Scientist: A phenylalanine on a helix of the target, a DUF4416 family protein from Aquificota, sits at the heart of this site. The target sequence is: MKSLLLFALMWKDKENLEKVENHLKKFYGQFLIETAPFELPYSKYYFEEMGYPLFKKFVAVNYLTTHLNLANIKKHCMFIEDKYRNNRNRTVNIDPILVDEEKVLVATKKYRGNRIQIDKDIFVEIELWYHDKEFKSFLWTYLDYKENTEFFKKARKLLKKLKKEGKTS

The starting binder is this nanobody: EVQLVESGGGLVQPGGSLRLSCAASGRASSIFLVGWFRQAPGQEREFVALIVSFLGKTDYSDSAKGRFTISRDNAKNTVYLQMNSLKPEDTGVYFCAALLYRGEAGPYWGQGTQVTVSS

Structure prediction before any mutation:
Amino acid sequence: MKSLLLFALMWKDKENLEKVENHLKKFYGQFLIETAPFELPYSKYYFEEMGYPLFKKFVAVNYLTTHLNLANIKKHCMFIEDKYRNNRNRTVNIDPILVDEEKVLVATKKYRGNRIQIDKDIFVEIELWYHDKEFKSFLWTYLDYKENTEFFKKARKLLKKLKKEGKTS
Amino acid sequence: EVQLVESGGGLVQPGGSLRLSCAASGRASSIFLVGWFRQAPGQEREFVALIVSFLGKTDYSDSAKGRFTISRDNAKNTVYLQMNSLKPEDTGVYFCAALLYRGEAGPYWGQGTQVTVSS
Repeated sequence: MKSLLLFALMWKDKENLEKVENHLKKFYGQFLIETAPFELPYSKYYFEEMGYPLFKKFVAVNYLTTHLNLANIKKHCMFIEDKYRNNRNRTVNIDPILVDEEKVLVATKKYRGNRIQIDKDIFVEIELWYHDKEFKSFLWTYLDYKENTEFFKKARKLLKKLKKEGKTS
Repeated sequence: EVQLVESGGGLVQPGGSLRLSCAASGRASSIFLVGWFRQAPGQEREFVALIVSFLGKTDYSDSAKGRFTISRDNAKNTVYLQMNSLKPEDTGVYFCAALLYRGEAGPYWGQGTQVTVSS
């Protein structure tokens, strides 16, 4: 079962964002679509570490993978984050996302009761479910995912197109 | 669960070459990423090079690009850092770090090997 790789990128420092983007492109491929940047609402957890204001966007990458790789991609993202820490604090946050035909999954280090462990200290959360031609949210779905369901729908269409074009690779 | 042992450090004159090795034991076949870092006295540890095996790709710091080459010998579970055209500013303790399939979220670190570039 193939999924399209996306990233949620959150940053304070645009220069470090550009370095992270270049790294991700080198390893995973070109960004196919992305949202415009949006400002993150207040978050005690992130604002205490990274500062304020914080900006975020979603990007879809020209890379197909499976759910089995999500935890390892998350570990690679954490390794990239460590390159750009300032006084032990992240300056860019990178969350890998998988979109398949039925759902949107995000990897996280934080446990909550609706999250499934997929590796040591790494969990997956379903954010959106595809039903009746739309991505539907759950009670726990993050606000930025709820506000960008059209983007994830575009990502799902890209997945289907790439699966047809890349079937032999 | 994995142990990393760096070797190949030493004293070398400017312009010389060294080849560092990062030998892995234990769950070495589960390693998917190996990075090299270095630390000079009084400085923070800095990135040098990395290789990601399931992608078959490498990356280098600006200071390493064009002079250093990271490579992997799968049969020996060993990653090498070939360092050419060495400069005094390359002096420091060189560490390898590894990420494993199905294991710790953060990297496993070696103990380091000293590289000294001096005339």

How do they meet?

Colleague: That residue is target F79, ringed by binder L33, F37, L50 and L99, numbering sequentially along each chain rather than by an antibody scheme. Of the binder's loops, CDR1 lies against the same helix, CDR2 covers target F27, and CDR3 reaches target K75 and the stretch from D119 to I122. Every structure and outcome here is computed, and none is confirmed by experiment. Each variant is built on, and compared with, the best design so far, the incumbent.

Scientist: True or false: T58H+Y101L is predicted to outperform the starting design in binding the target.

Colleague: False, it is predicted to underperform badly. In the starting design, the backbone of CDR2's T58 hydrogen-bonds to target K26, and CDR3's Y101 rests on target N72. The variant cannot be placed reliably on the target, so its contacts are unknown, and neither substitution can be blamed alone.

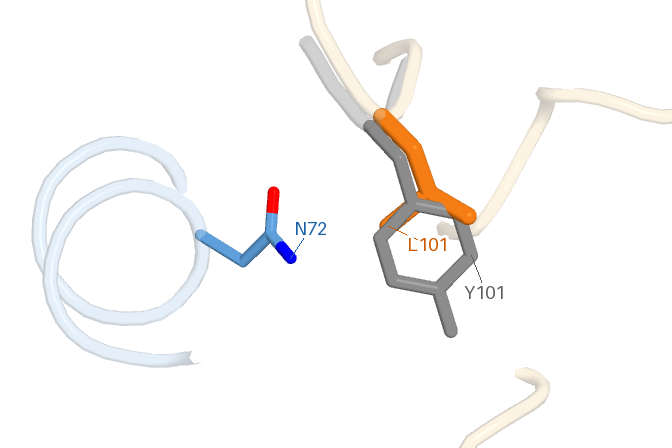
Y101L beside target N72, with the old side chain gray, the new one orange and the target's residues blue. The close-ups each come from a single predicted structure, whose polar contacts are dashed; the text counts only contacts that most of the models share.

Scientist: Would G56N+L99Y be expected to bind less well than the incumbent?

Colleague: No, it is expected to bind better, and both substitutions carry forward. Position 56 in CDR2 makes no lasting contact either way. In CDR3, Y99 lies against target K75 and F79 as leucine does, and its ring may offer them a broader surface. Binder F47, V52 and F54 gain contacts with target F79, H76 and I73 respectively, while binder R102 loses a backbone hydrogen bond to target D119. This pair alone cannot show which substitution helps.

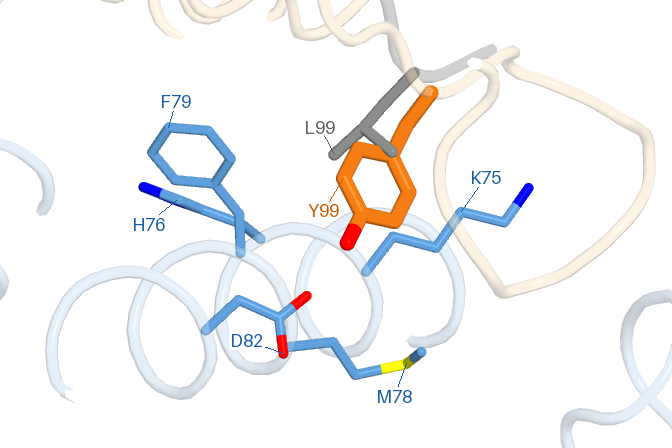
L99Y among target K75, H76, M78, F79 and D82.

Scientist: Is R102G predicted to be favourable or unfavourable for binding?

Colleague: Favourable, so it joins the incumbent. This CDR3 arginine only grazes target K75 and D119, and glycine stays similarly distant from those and K120. Removing a positive charge near lysines may help, as may a more flexible backbone, but no new bond explains the gain.

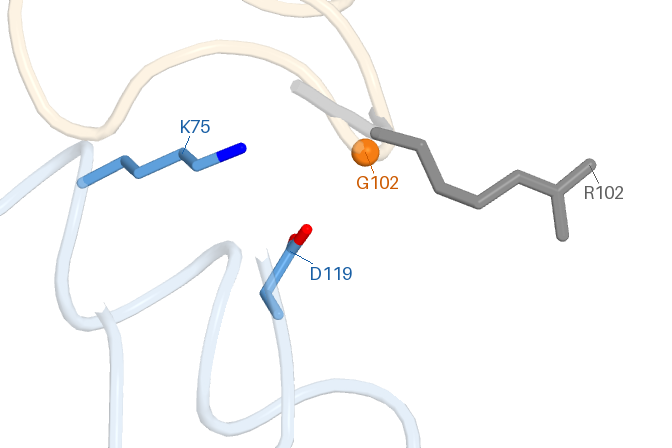
R102G near target K75 and D119.

Scientist: Is K57R+E104D predicted to be the better binder here?

Colleague: No, predicted far worse, although both charges are preserved. Binder K57 hydrogen-bonds to the backbones of target K26 and F27; arginine still leans on F27 but bonds only to K26. Binder D104 keeps the glutamate's salt bridge with target K120. The lost bond or the shorter acid's reach could be responsible.

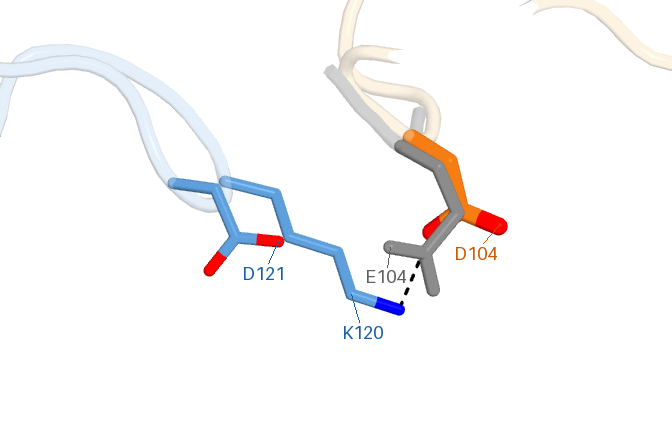
E104D beside target K120 and D121.

Scientist: True or false: G35M would outperform the incumbent in modelled binding.

Colleague: False, it is modelled to fall far short. G35, in CDR1, lies just at the edge of target F79. Methionine presses against that ring, but binder F37 loses its own contact with it, and binder A105 leaves target I122. Glycine probably leaves room that F79 needs.

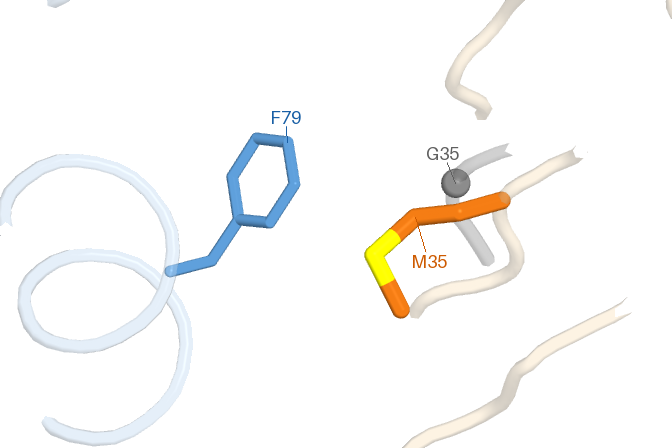
G35M next to target F79.

Scientist: Would L33S be predicted to bind less well than the incumbent?

Colleague: Yes, much less well. L33, in CDR1, sits against target H76 and F79. A small polar serine would presumably leave those rings poorly covered, though the variant gives no trustworthy arrangement to inspect.

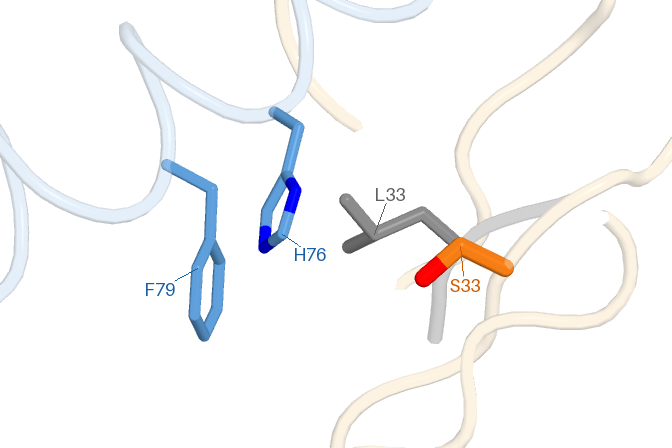
L33S with target H76 and F79.

Scientist: Does Y99K look favourable or unfavourable for binding?

Colleague: Strongly unfavourable, by prediction. Lysine still contacts target K75 and F79 and even adds a hydrogen bond to the K75 backbone, while binder A105 loses target I122. That bond apparently cannot make up for losing the ring and bringing a positive charge beside K75.

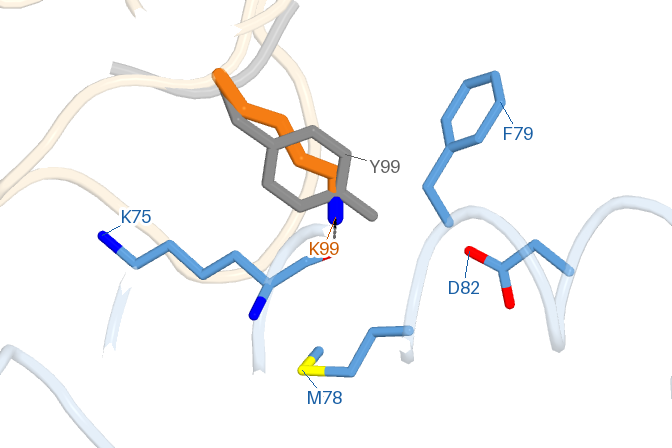
Y99K among target K75, M78, F79 and D82.

Scientist: Is A105E predicted to be the better binder?

Colleague: No, predicted far worse. This CDR3 alanine nestles against target I122. Glutamate instead meets target M78 and forms a salt bridge with K109, but sits near the negative D121. Binder Y99 loses its contact with target K75, and binder G103 its backbone hydrogen bond there, suggesting that the larger, charged side chain unseats the loop.

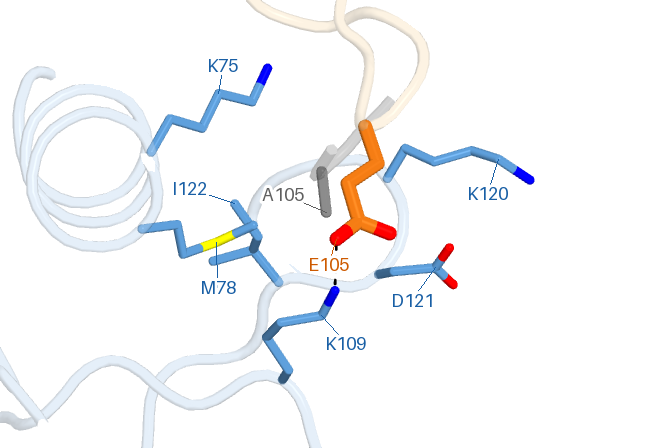
A105E amid target K75, M78, K109, K120, D121 and I122.

Scientist: True or false: G35I+F54L is expected to bind more strongly than the incumbent.

Colleague: False, it is expected to bind far more weakly. F54, in CDR2, spreads over target N69, N72 and I73, while G35 skirts target F79. No dependable complex emerges for the variant. Crowding at 35 would fit the methionine result, but losing the ring at 54 may also matter.

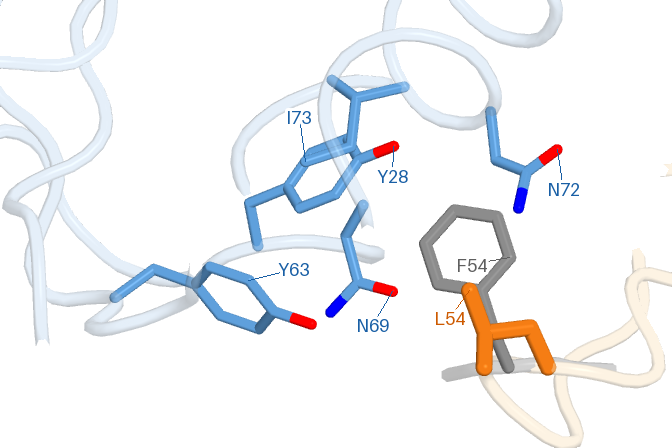
F54L with target Y28, Y63, N69, N72 and I73.

Scientist: Would G106Y bind less well than the incumbent in the predictions?

Colleague: No, it is predicted to bind better, and it becomes the incumbent. This CDR3 glycine only brushes target M78, and tyrosine makes no consistent target contact, so the contacts do not explain the gain. It might steady the loop's shape.

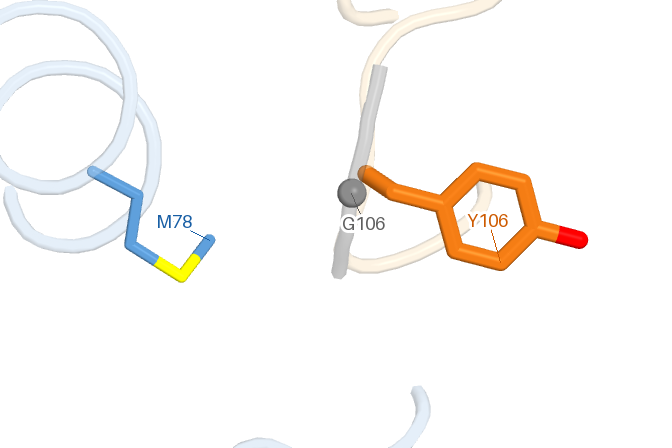
G106Y near target M78.

Scientist: With Y106 in place, is G35M favourable or unfavourable for predicted binding?

Colleague: Strongly unfavourable again. Methionine once more meets target F79, which glycine scarcely reaches, and binder F37 once more loses that ring. The repeat supports the inference that filling this space disrupts the surrounding fit.

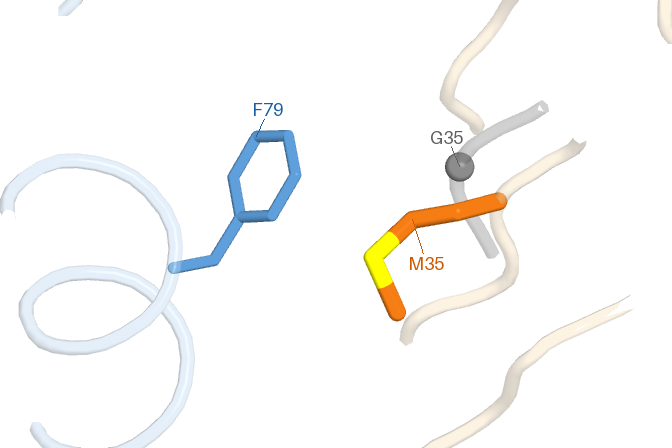
G35M beside target F79.

Scientist: Is T58S predicted to be the better binder?

Colleague: No, predicted comparable, so T58 stays. In this incumbent, threonine makes only glancing contact with target K26 and F27, as does serine. The methyl group that distinguishes them seems to contribute little.

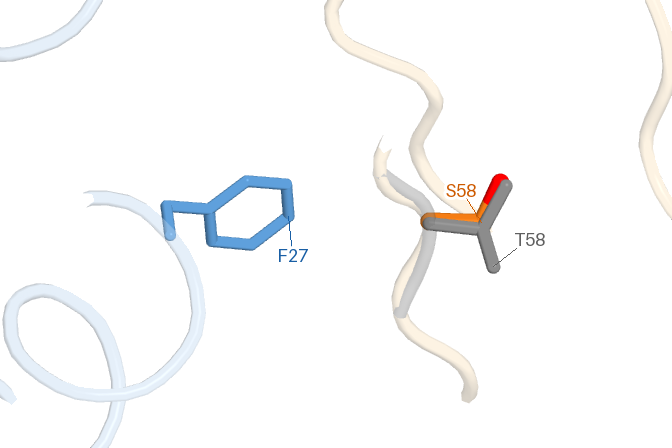
T58S near target F27.

Scientist: True or false: V52I+L100R would beat the incumbent in computed binding.

Colleague: False, it is computed to trail by a wide margin. In CDR2, I52 keeps valine's contacts with target F27 and H76, and in CDR3, R100 keeps the backbone hydrogen bond to target K75. Binder F54 loses target N69, while gains include a salt bridge from binder D59 to target K83. The contacts leave the drop largely unexplained; extra bulk at 52 and positive charge at 100 are both candidates.

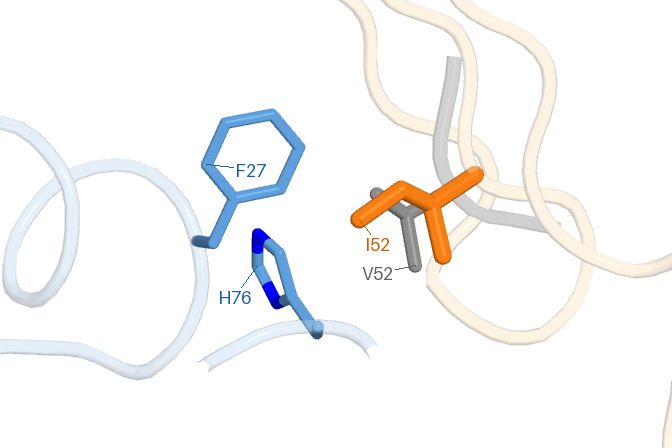
V52I with target F27 and H76.

Scientist: Would G102N be expected to bind less well than the incumbent?

Colleague: Yes, less well. Like glycine, asparagine hardly engages target K75, D119 or K120, and an added hydrogen bond from binder K57 to the target F27 backbone does not rescue it. Perhaps the loop prefers a backbone shape that glycine adopts more easily.

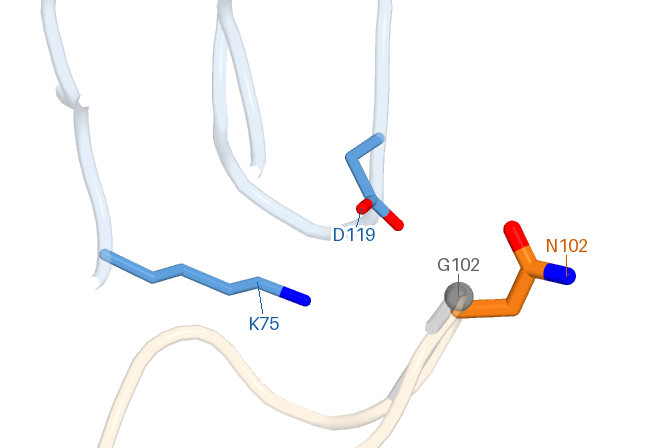
G102N near target K75 and D119.

Scientist: Is L100Q favourable or unfavourable for modelled binding?

Colleague: Neither; it looks neutral, and L100 stays. Both residues hydrogen-bond to target K75 through the backbone, which may be why a greasy side chain can give way to an uncharged polar one.

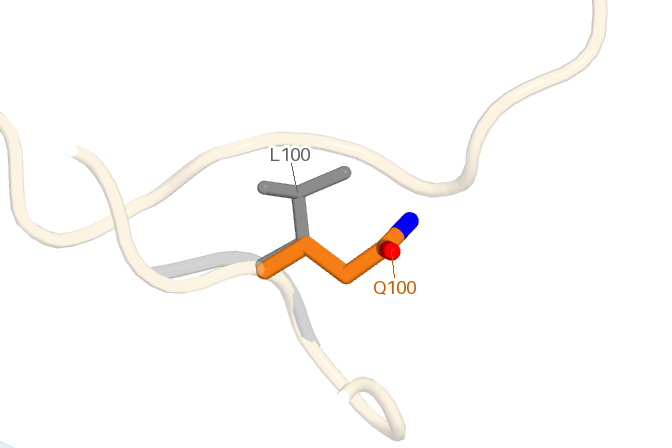
L100Q, with no target residue close enough to be drawn.

Scientist: Is G102M predicted to be the better binder?

Colleague: No, predicted far worse. Methionine remains on the fringe of target K75, D119 and K120. Binder K57 again gains its bond to target F27, while binder F54 loses target N69. Arginine, asparagine and methionine all trail glycine, so flexibility or limited room is a likelier reason than charge alone.

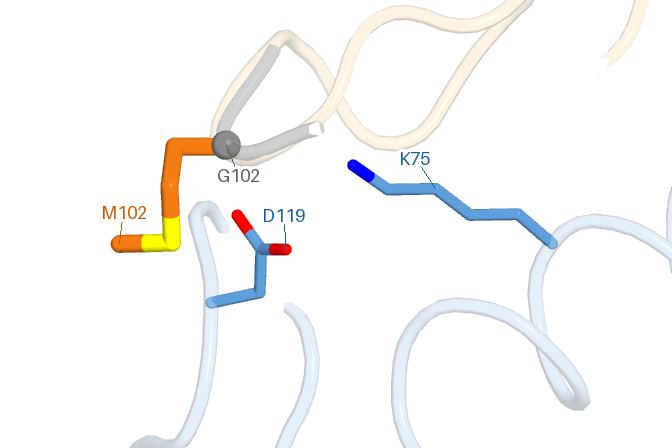
G102M near target K75 and D119.

Scientist: True or false: Y99L is predicted to outperform the incumbent in binding.

Colleague: False, it is predicted to underperform greatly. Y99 now spans target K75, M78 and F79, whereas leucine reaches only K75 and F79. Binder A105 and Y106 pick up target M78, but A105 loses target I122 and binder F54 loses target N69. Because N56 stays, this reversal isolates the tyrosine's value, which probably comes from its broad ring.

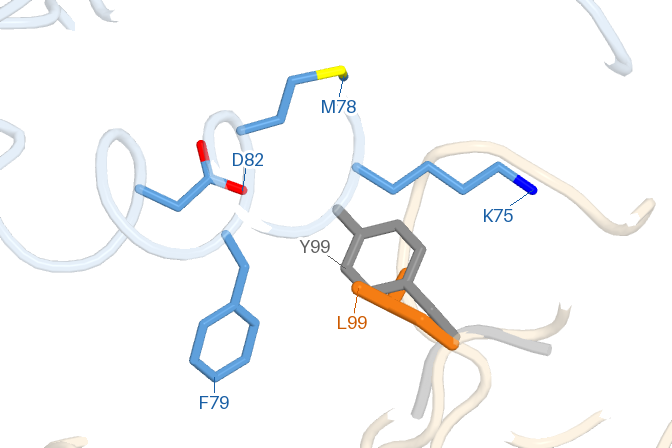
Y99L among target K75, M78, F79 and D82.

Scientist: Which design comes out best overall?

Colleague: The one carrying G56N+L99Y+R102G+G106Y, predicted to bind far better than the start, with a confidently modelled interface. Its sequence is: EVQLVESGGGLVQPGGSLRLSCAASGRASSIFLVGWFRQAPGQEREFVALIVSFLNKTDYSDSAKGRFTISRDNAKNTVYLQMNSLKPEDTGVYFCAAYLYGGEAYPYWGQGTQVTVSS

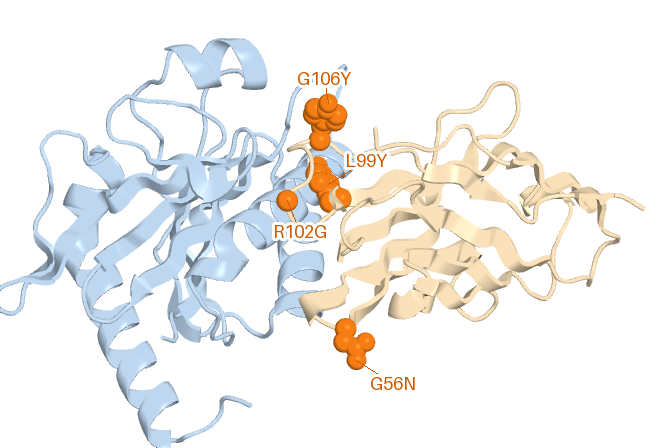
The whole final complex, with the target pale blue, the binder pale orange and the side chains that differ from the start as orange spheres.

Scientist: What does this target want from a binder?

Colleague: The predictions favour a largely hydrophobic cradle for target F79, built from binder L33, F37, L50 and an aromatic Y99, with G35 leaving room. In CDR2, nonpolar L50, V52 and L55 cover target F27, and F54 covers target N69, N72 and I73. Polar links complete the interface: binder K57 and D59 engage target K26, the binder backbone at 100 and 103 holds target K75, and binder E104 pairs with target K120. Those CDR2 and polar roles rest mainly on modelled contacts rather than isolated substitutions.

In CDR3, the predictions also favour glycine at 102, a small alanine at 105 and tyrosine at 106. Serine at 58 and glutamine at 100 are tolerated, and N56's own contribution is unknown. They argue against bulk at 35, serine at 33, lysine or leucine at 99, a side chain at 102 and glutamate at 105. On this surface, a new hydrogen bond or salt bridge appears to be a poor trade for a disturbed fit around target K75, F79 and I122.